A single tryptophan, the only one in the target's sequence, sits near the end of a long helix at the edge of the binding site. The target is a serine phosphatase from Paenibacillus, possibly just one domain of it, and the binder is a 71-residue minibinder with two helices. All structures and outcomes here are model predictions, not experimental results.

Target sequence: MDDRLDRAPCGYLTVQEDCTILESNQTLAKLLGSESSKLAGRPLHSVLAVSSRIFFQIYFFPLMHLEGKVEEMYLSLQAVSGQEIPVLLNAVRREREGKTVFECILVPMRRRMEYEQQLSASEHAVSKAKLELERLERTLERKRKEWLELNGRTPGGESAEAHSS

Starting binder: SEEKKKLRKYLMKTFTFGIKYFKDALDEVAAAGSSSSALKRKREVLILAAQFMYALRLFIKYLEEQYKEEQ

In silico complex, binder last:
Amino acid sequence: MDDRLDRAPCGYLTVQEDCTILESNQTLAKLLGSESSKLAGRPLHSVLAVSSRIFFQIYFFPLMHLEGKVEEMYLSLQAVSGQEIPVLLNAVRREREGKTVFECILVPMRRRMEYEQQLSASEHAVSKAKLELERLERTLERKRKEWLELNGRTPGGESAEAHSS
Amino acid sequence: SEEKKKLRKYLMKTFTFGIKYFKDALDEVAAAGSSSSALKRKREVLILAAQFMYALRLFIKYLEEQYKEEQ
């Protein structure tokens, strides 16, 4: 690993599509209380707080398929000590020798959450989020039904015959 | 193509699960009290839900664009 990247003022991490850590820099290893040689070969979820493991599956991977990148993703790492460390993750999808890899940088988010007053924890903010999520759910269901009809099947059909353009 | 069909099915399943996950999380924090730990969790859920909904909107747009191309 290039010395500048190894000591960069952010965590660096490369992950295979199967979530295996390929390499990490010294900055990330120090943040986790580990050594970078001990991180390679481990599953990515082993350095994530439990709460972030599910979010990674339902946000990171879908967004990589849709945009090929993730920006400012909220994520909590779990250090060897058990300490949870909030970070922002930027990542891009790359192709290396016909294989997909994800190159990630991680920036500790020490005080941002404490100073963001626009994301108030009010009952109004929670109610607003619930309504928007329900609206998006209804929209997604309509799109699902449209696709079932395009495949030549009535809504609720048992199988689909797909046509590609 | 078969690849596009597989991707569409994967994303549909994944976002459907994510919707249920965040509906449950938002209900949980709506019922929580006002302790400092409860407010921290509520704030975290709001941030994550907003990010998730961004990705969900992108998926909906993707479905719309692909649907028009198939017609």

Each round makes its swaps in the current lead, the best design so far, and is judged against it. Swapped residues always belong to the binder.

Q: Give me a call on Asp27 to Glu: keep, cut, or indifferent?

A: Indifferent; predicted binding is flat, and Asp27 stays. Both acids form a salt bridge from the binder's first helix to the target's Lys130. The flexible lysine can apparently accommodate either length.

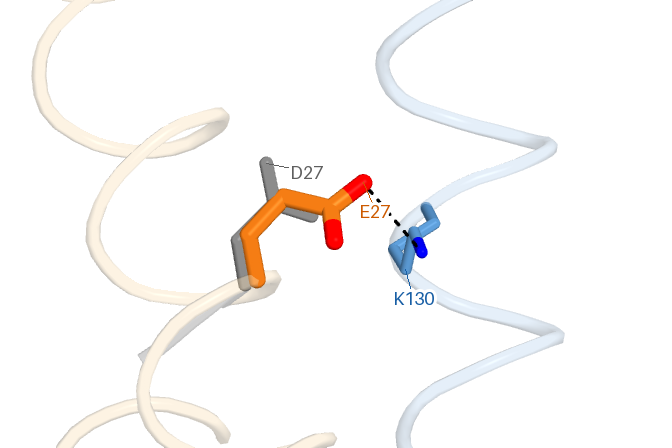
Asp27 to Glu beside the target's Lys130, with the old side chain gray, the new one orange and target residues blue. Only one of the repeated predictions is pictured each time, with dashes for its possible hydrogen bonds; the text follows the consensus of the predictions, so the two can differ.

Q: Briefly: Leu46 to Tyr and binding?

A: No real effect is predicted, so Leu46 remains. On the second helix, leucine rests against the target's Ala125 and Val126. Tyrosine keeps Ala125 but exchanges Val126 for Ala129, while the binder's Lys42 and Glu70 lose touch with the target's Ala121 and Leu150, respectively. The ring seems to shift the contact without improving it.

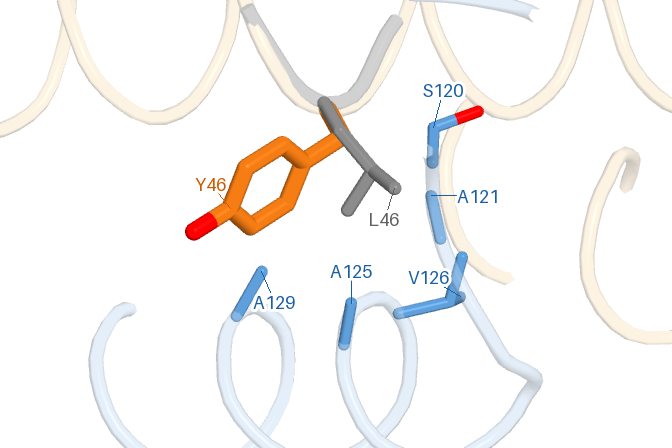
Leu46 to Tyr, with the target's Ala121, Ala125, Val126 and Ala129.

Q: Compared with the current lead, does Leu58 to Phe improve binding?

A: No, predicted binding declines, and the swap is dropped. Leucine on the second helix lies against the target's Glu67, and phenylalanine touches Leu66 as well. However, hydrogen bonds disappear between the binder's Tyr54 and that same Glu67, and between the binder's Arg43 and the target's Glu116 backbone. The bulkier ring may unsettle its surroundings.

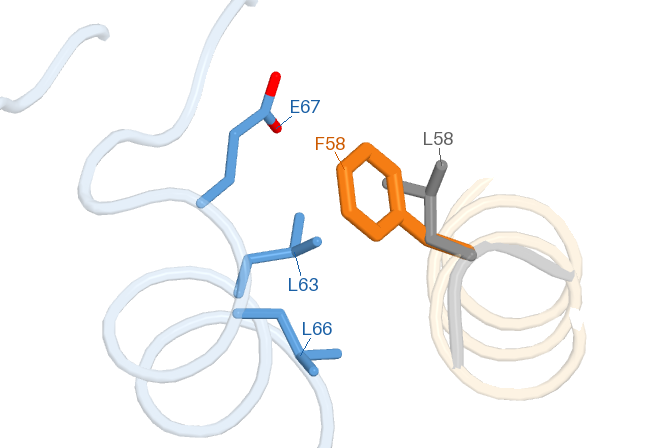
Leu58 to Phe, with the target's Leu63, Leu66 and Glu67.

Q: Your call on Ala30 to Thr: keep, cut, or indifferent?

A: Indifferent; computed binding holds level, and Ala30 stays. This first-helix alanine only grazes the target's Glu123 and Val126, and threonine is similarly marginal beside Val126 and Lys130. The binder's Arg43 loses its hold on the target's Glu116 here too, so that loss alone probably does not explain the previous round.

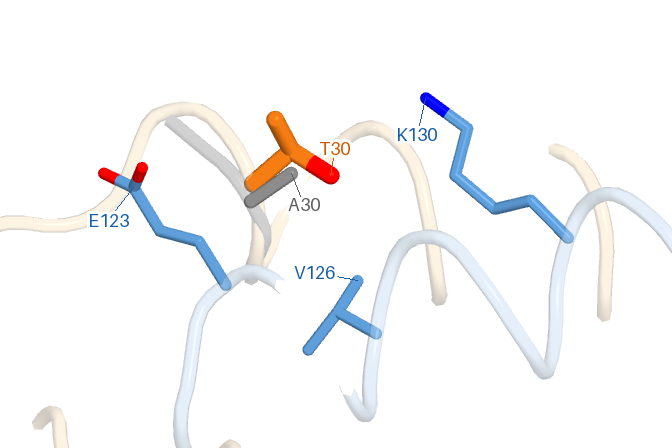
Ala30 to Thr, with the target's Glu123, Val126 and Lys130.

Q: Briefly: Met12 to Phe and binding?

A: Little change is expected, so Met12 is retained. Either side chain reaches from the first helix to the target's Leu140 and Arg144, whose long hydrocarbon stem can suit a nonpolar partner. The binder's Lys40 newly meets the target's Gln117, and its Leu56 meets Leu140, without evident benefit.

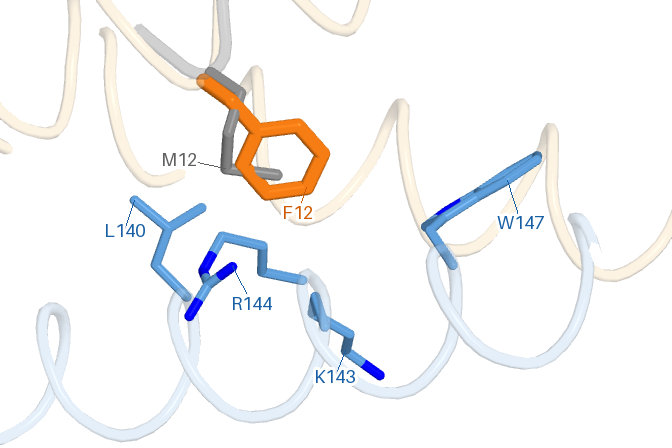
Met12 to Phe, with the target's Leu140, Lys143, Arg144 and Trp147.

Q: Does the Gln66 to Lys version bind better than the current lead?

A: No, predicted binding is on a par, and Gln66 stays. Near the end of the second helix, both residues lean on the target's tryptophan, Trp147. A positive charge can interact favorably with an aromatic ring, but it brings no clear advantage here.

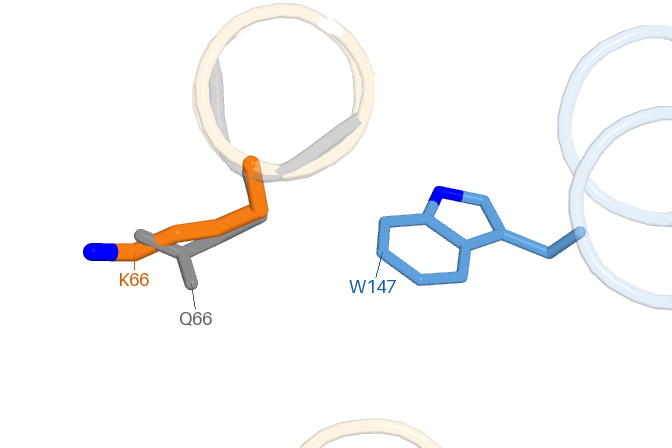
Gln66 to Lys, with the target's Trp147.

Q: Keep, cut, or indifferent on Arg8 to Gln?

A: Indifferent; modelled binding is about the same, and Arg8 remains. Arginine on the first helix lies against the target's Trp147, and glutamine adds a hydrogen bond to that contact. The binder's Met12 also reaches the tryptophan, but its Leu63, Gln66 and Tyr67 lose their interactions with it. Gains and losses around the ring may cancel.

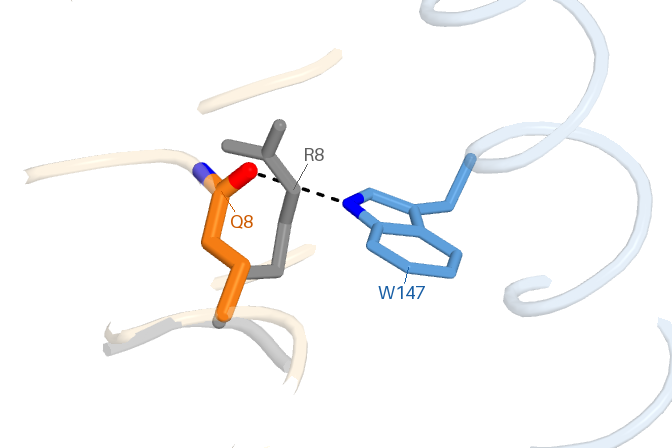
Arg8 to Gln, with the target's Trp147.

Q: Briefly: Ile60 to Phe and binding?

A: The prediction improves, and this design becomes the current lead. Isoleucine on the second helix touches the target's Thr139 and Lys143, whereas phenylalanine settles against Leu136, Thr139 and Leu140. A broad ring probably covers this hydrophobic stretch of the long helix better, outweighing a lost hydrogen bond from the binder's Leu63 backbone to the target's Trp147.

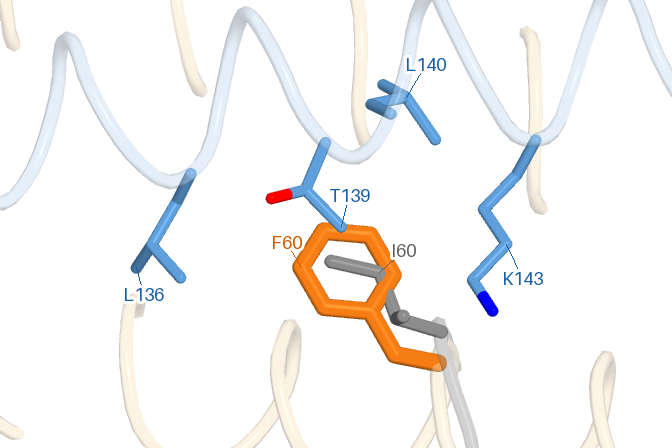
Ile60 to Phe, with the target's Leu136, Thr139, Leu140 and Lys143.

Q: Do Ile19 to Arg and Leu46 to Trp together improve on the current lead?

A: No, predicted binding declines, and both are discarded. Ile19, on the first helix, contacts the target's Leu133, Glu137 and Leu140. Arginine gives up Leu140 and forms a salt bridge with Glu137, while the binder's Lys23 loses its own bridge to that acid and its contact with Leu133. Tryptophan at 46 keeps the target's Ala125 but loses Val126. Trading nonpolar contact for a merely reassigned salt bridge could be costly, though neither swap can be blamed separately.

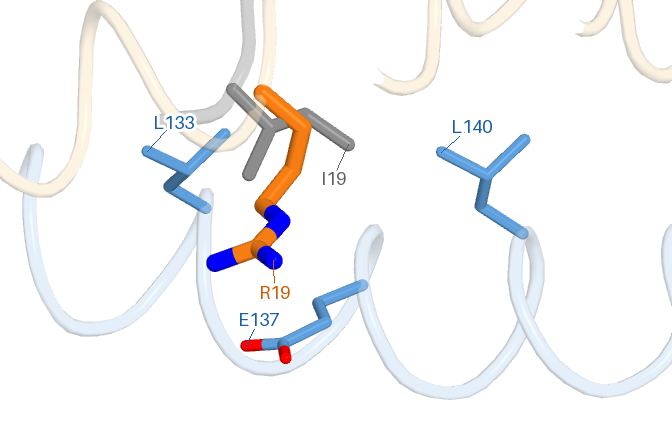
Ile19 to Arg, with the target's Leu133, Glu137 and Leu140.

Q: Give me a call on Tyr54 to Glu with Phe60 to Leu: keep, cut, or indifferent?

A: Cut; computed binding worsens, and the current lead stands. Tyr54, on the second helix, hydrogen-bonds to the target's Glu67, while glutamate finds no lasting partner and may be repelled by that acid. Leucine at 60 holds the target's Thr139 and Leu140 but no longer reaches Leu136. Either change, or both, could account for the decline.

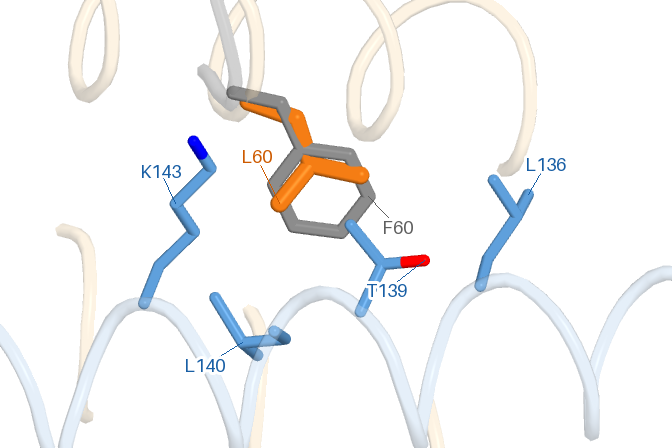
Phe60 to Leu, with the target's Leu136, Thr139, Leu140 and Lys143.

Q: Briefly: Glu64 to Tyr and binding?

A: No appreciable effect is predicted, and Glu64 stays. The glutamate, on the second helix, forms a salt bridge with the target's Lys143, whereas tyrosine makes no consistent contact. The bridge therefore seems to contribute little, perhaps because water competes for both charges.

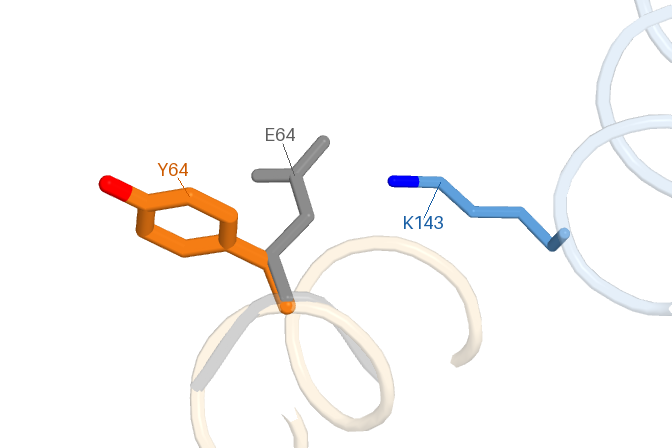
Glu64 to Tyr, with the target's Lys143.

Q: Compared with the current lead, do Lys13 to Arg and Tyr54 to Arg improve binding?

A: Yes, predicted binding improves, and both enter the current lead. Position 13, on the first helix, has no stable target contact with either residue. At 54, tyrosine's hydrogen bond to the target's Glu67 gives way to one from arginine to the target's Tyr59. A positive charge near Glu67 may also help, but this round alone cannot divide the credit.

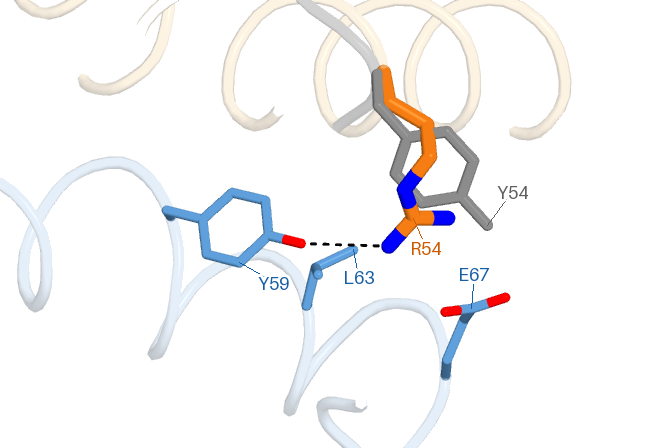
Tyr54 to Arg, with the target's Tyr59, Leu63 and Glu67.

Q: Your call on Glu64 to Asp: keep, cut, or indifferent?

A: Indifferent; expected binding is flat, so Glu64 remains. The shorter acid preserves the salt bridge to the target's Lys143. Together with the tyrosine result, this suggests a tolerant position.

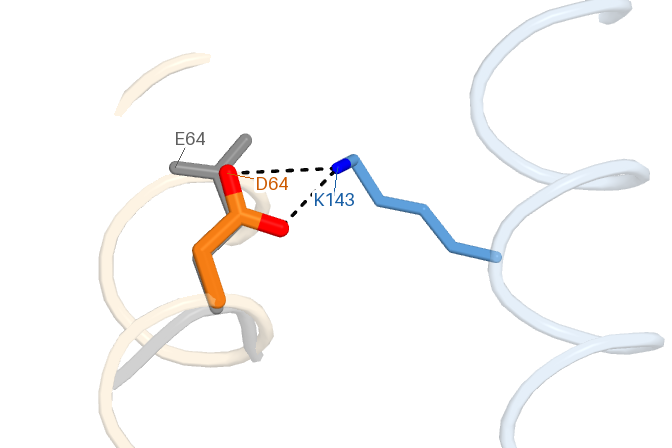
Glu64 to Asp, with the target's Lys143.

Q: Briefly: Leu48 to Gln and binding?

A: It improves in the prediction, and Gln48 joins the current lead. Leucine on the second helix sits against the target's Phe55 and Tyr74. Glutamine keeps Phe55 and hydrogen-bonds to the backbone of Tyr74, which lies in a strand. An amide can satisfy exposed backbone groups as leucine cannot, which may explain the gain. The binder's Glu44 also acquires a hydrogen bond to the target's Ser76, while its Arg54 loses the one to Tyr59.

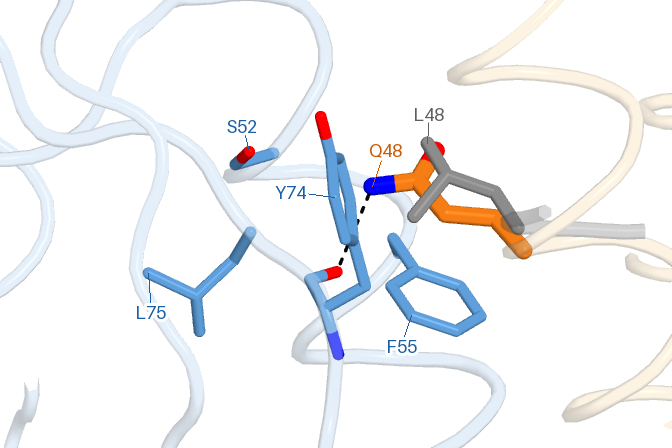
Leu48 to Gln, with the target's Ser52, Phe55, Tyr74 and Leu75.

Q: Does changing Arg13 back to Lys improve on the current lead?

A: No, predicted binding is on a par, and Arg13 stays. Neither residue engages the target steadily. Since undoing this swap makes little difference, the earlier paired improvement most likely comes from Arg54.

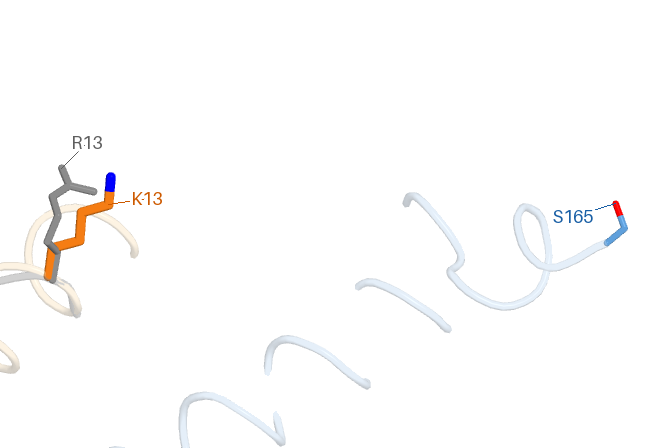
Arg13 to Lys, with the target's Ser165.

Q: Keep, cut, or indifferent on Thr14 to Arg?

A: Indifferent; modelled binding is level, and Thr14 remains. Threonine on the first helix touches the target's Ile58, while the longer arginine meets Pro62 instead. The hydrogen bond from the binder's Arg54 to the target's Tyr59 returns without evident benefit, suggesting that this bond is not arginine's main contribution.

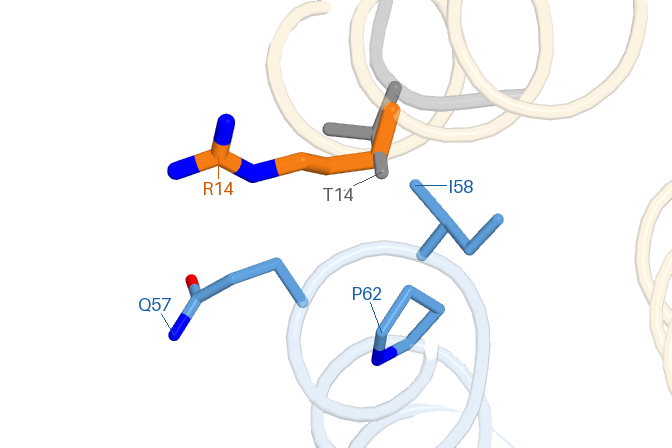
Thr14 to Arg, with the target's Gln57, Ile58 and Pro62.

The best design overall carries Lys13 to Arg, Leu48 to Gln, Tyr54 to Arg and Ile60 to Phe. It is predicted to bind far better than the starting design, with a confidently modelled interface in which the binder's Arg54 forms a salt bridge with the target's Glu67.

Final binder: SEEKKKLRKYLMRTFTFGIKYFKDALDEVAAAGSSSSALKRKREVLIQAAQFMRALRLFFKYLEEQYKEEQ

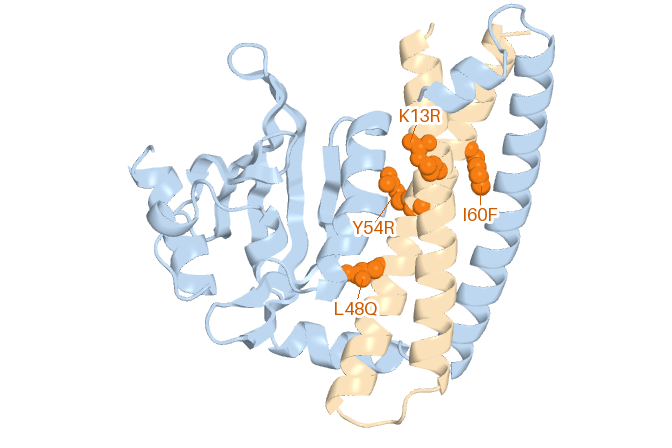
The whole final complex, with the target pale blue, the binder pale orange and side chains that differ from the start as orange spheres.

The predictions favor a largely hydrophobic interface with well-placed polar partners. The binder's Leu11, Phe15, Phe22, Phe52 and Phe59 cover the target's helical patch around Phe55, Ile58, Pro62 and Leu66, while Ile19, Met53 and Leu56 line the long helix, although of these only Ile19 is ever swapped. The clearest preferences are an aromatic ring at 60 against the target's Leu136 and Leu140, an amide at 48 for the Tyr74 backbone and, by inference, a positive side chain at 54 near Glu67. Binder positions 8, 12, 13, 14, 27, 30, 64 and 66 tolerate the alternatives tried, as does 46 with tyrosine.

The predictions argue against phenylalanine at 58. With less certainty about the individual swaps, they also disfavor arginine at 19 combined with tryptophan at 46, and an acid at 54 combined with leucine at 60. Above all, they favor new contacts that leave useful neighboring ones intact.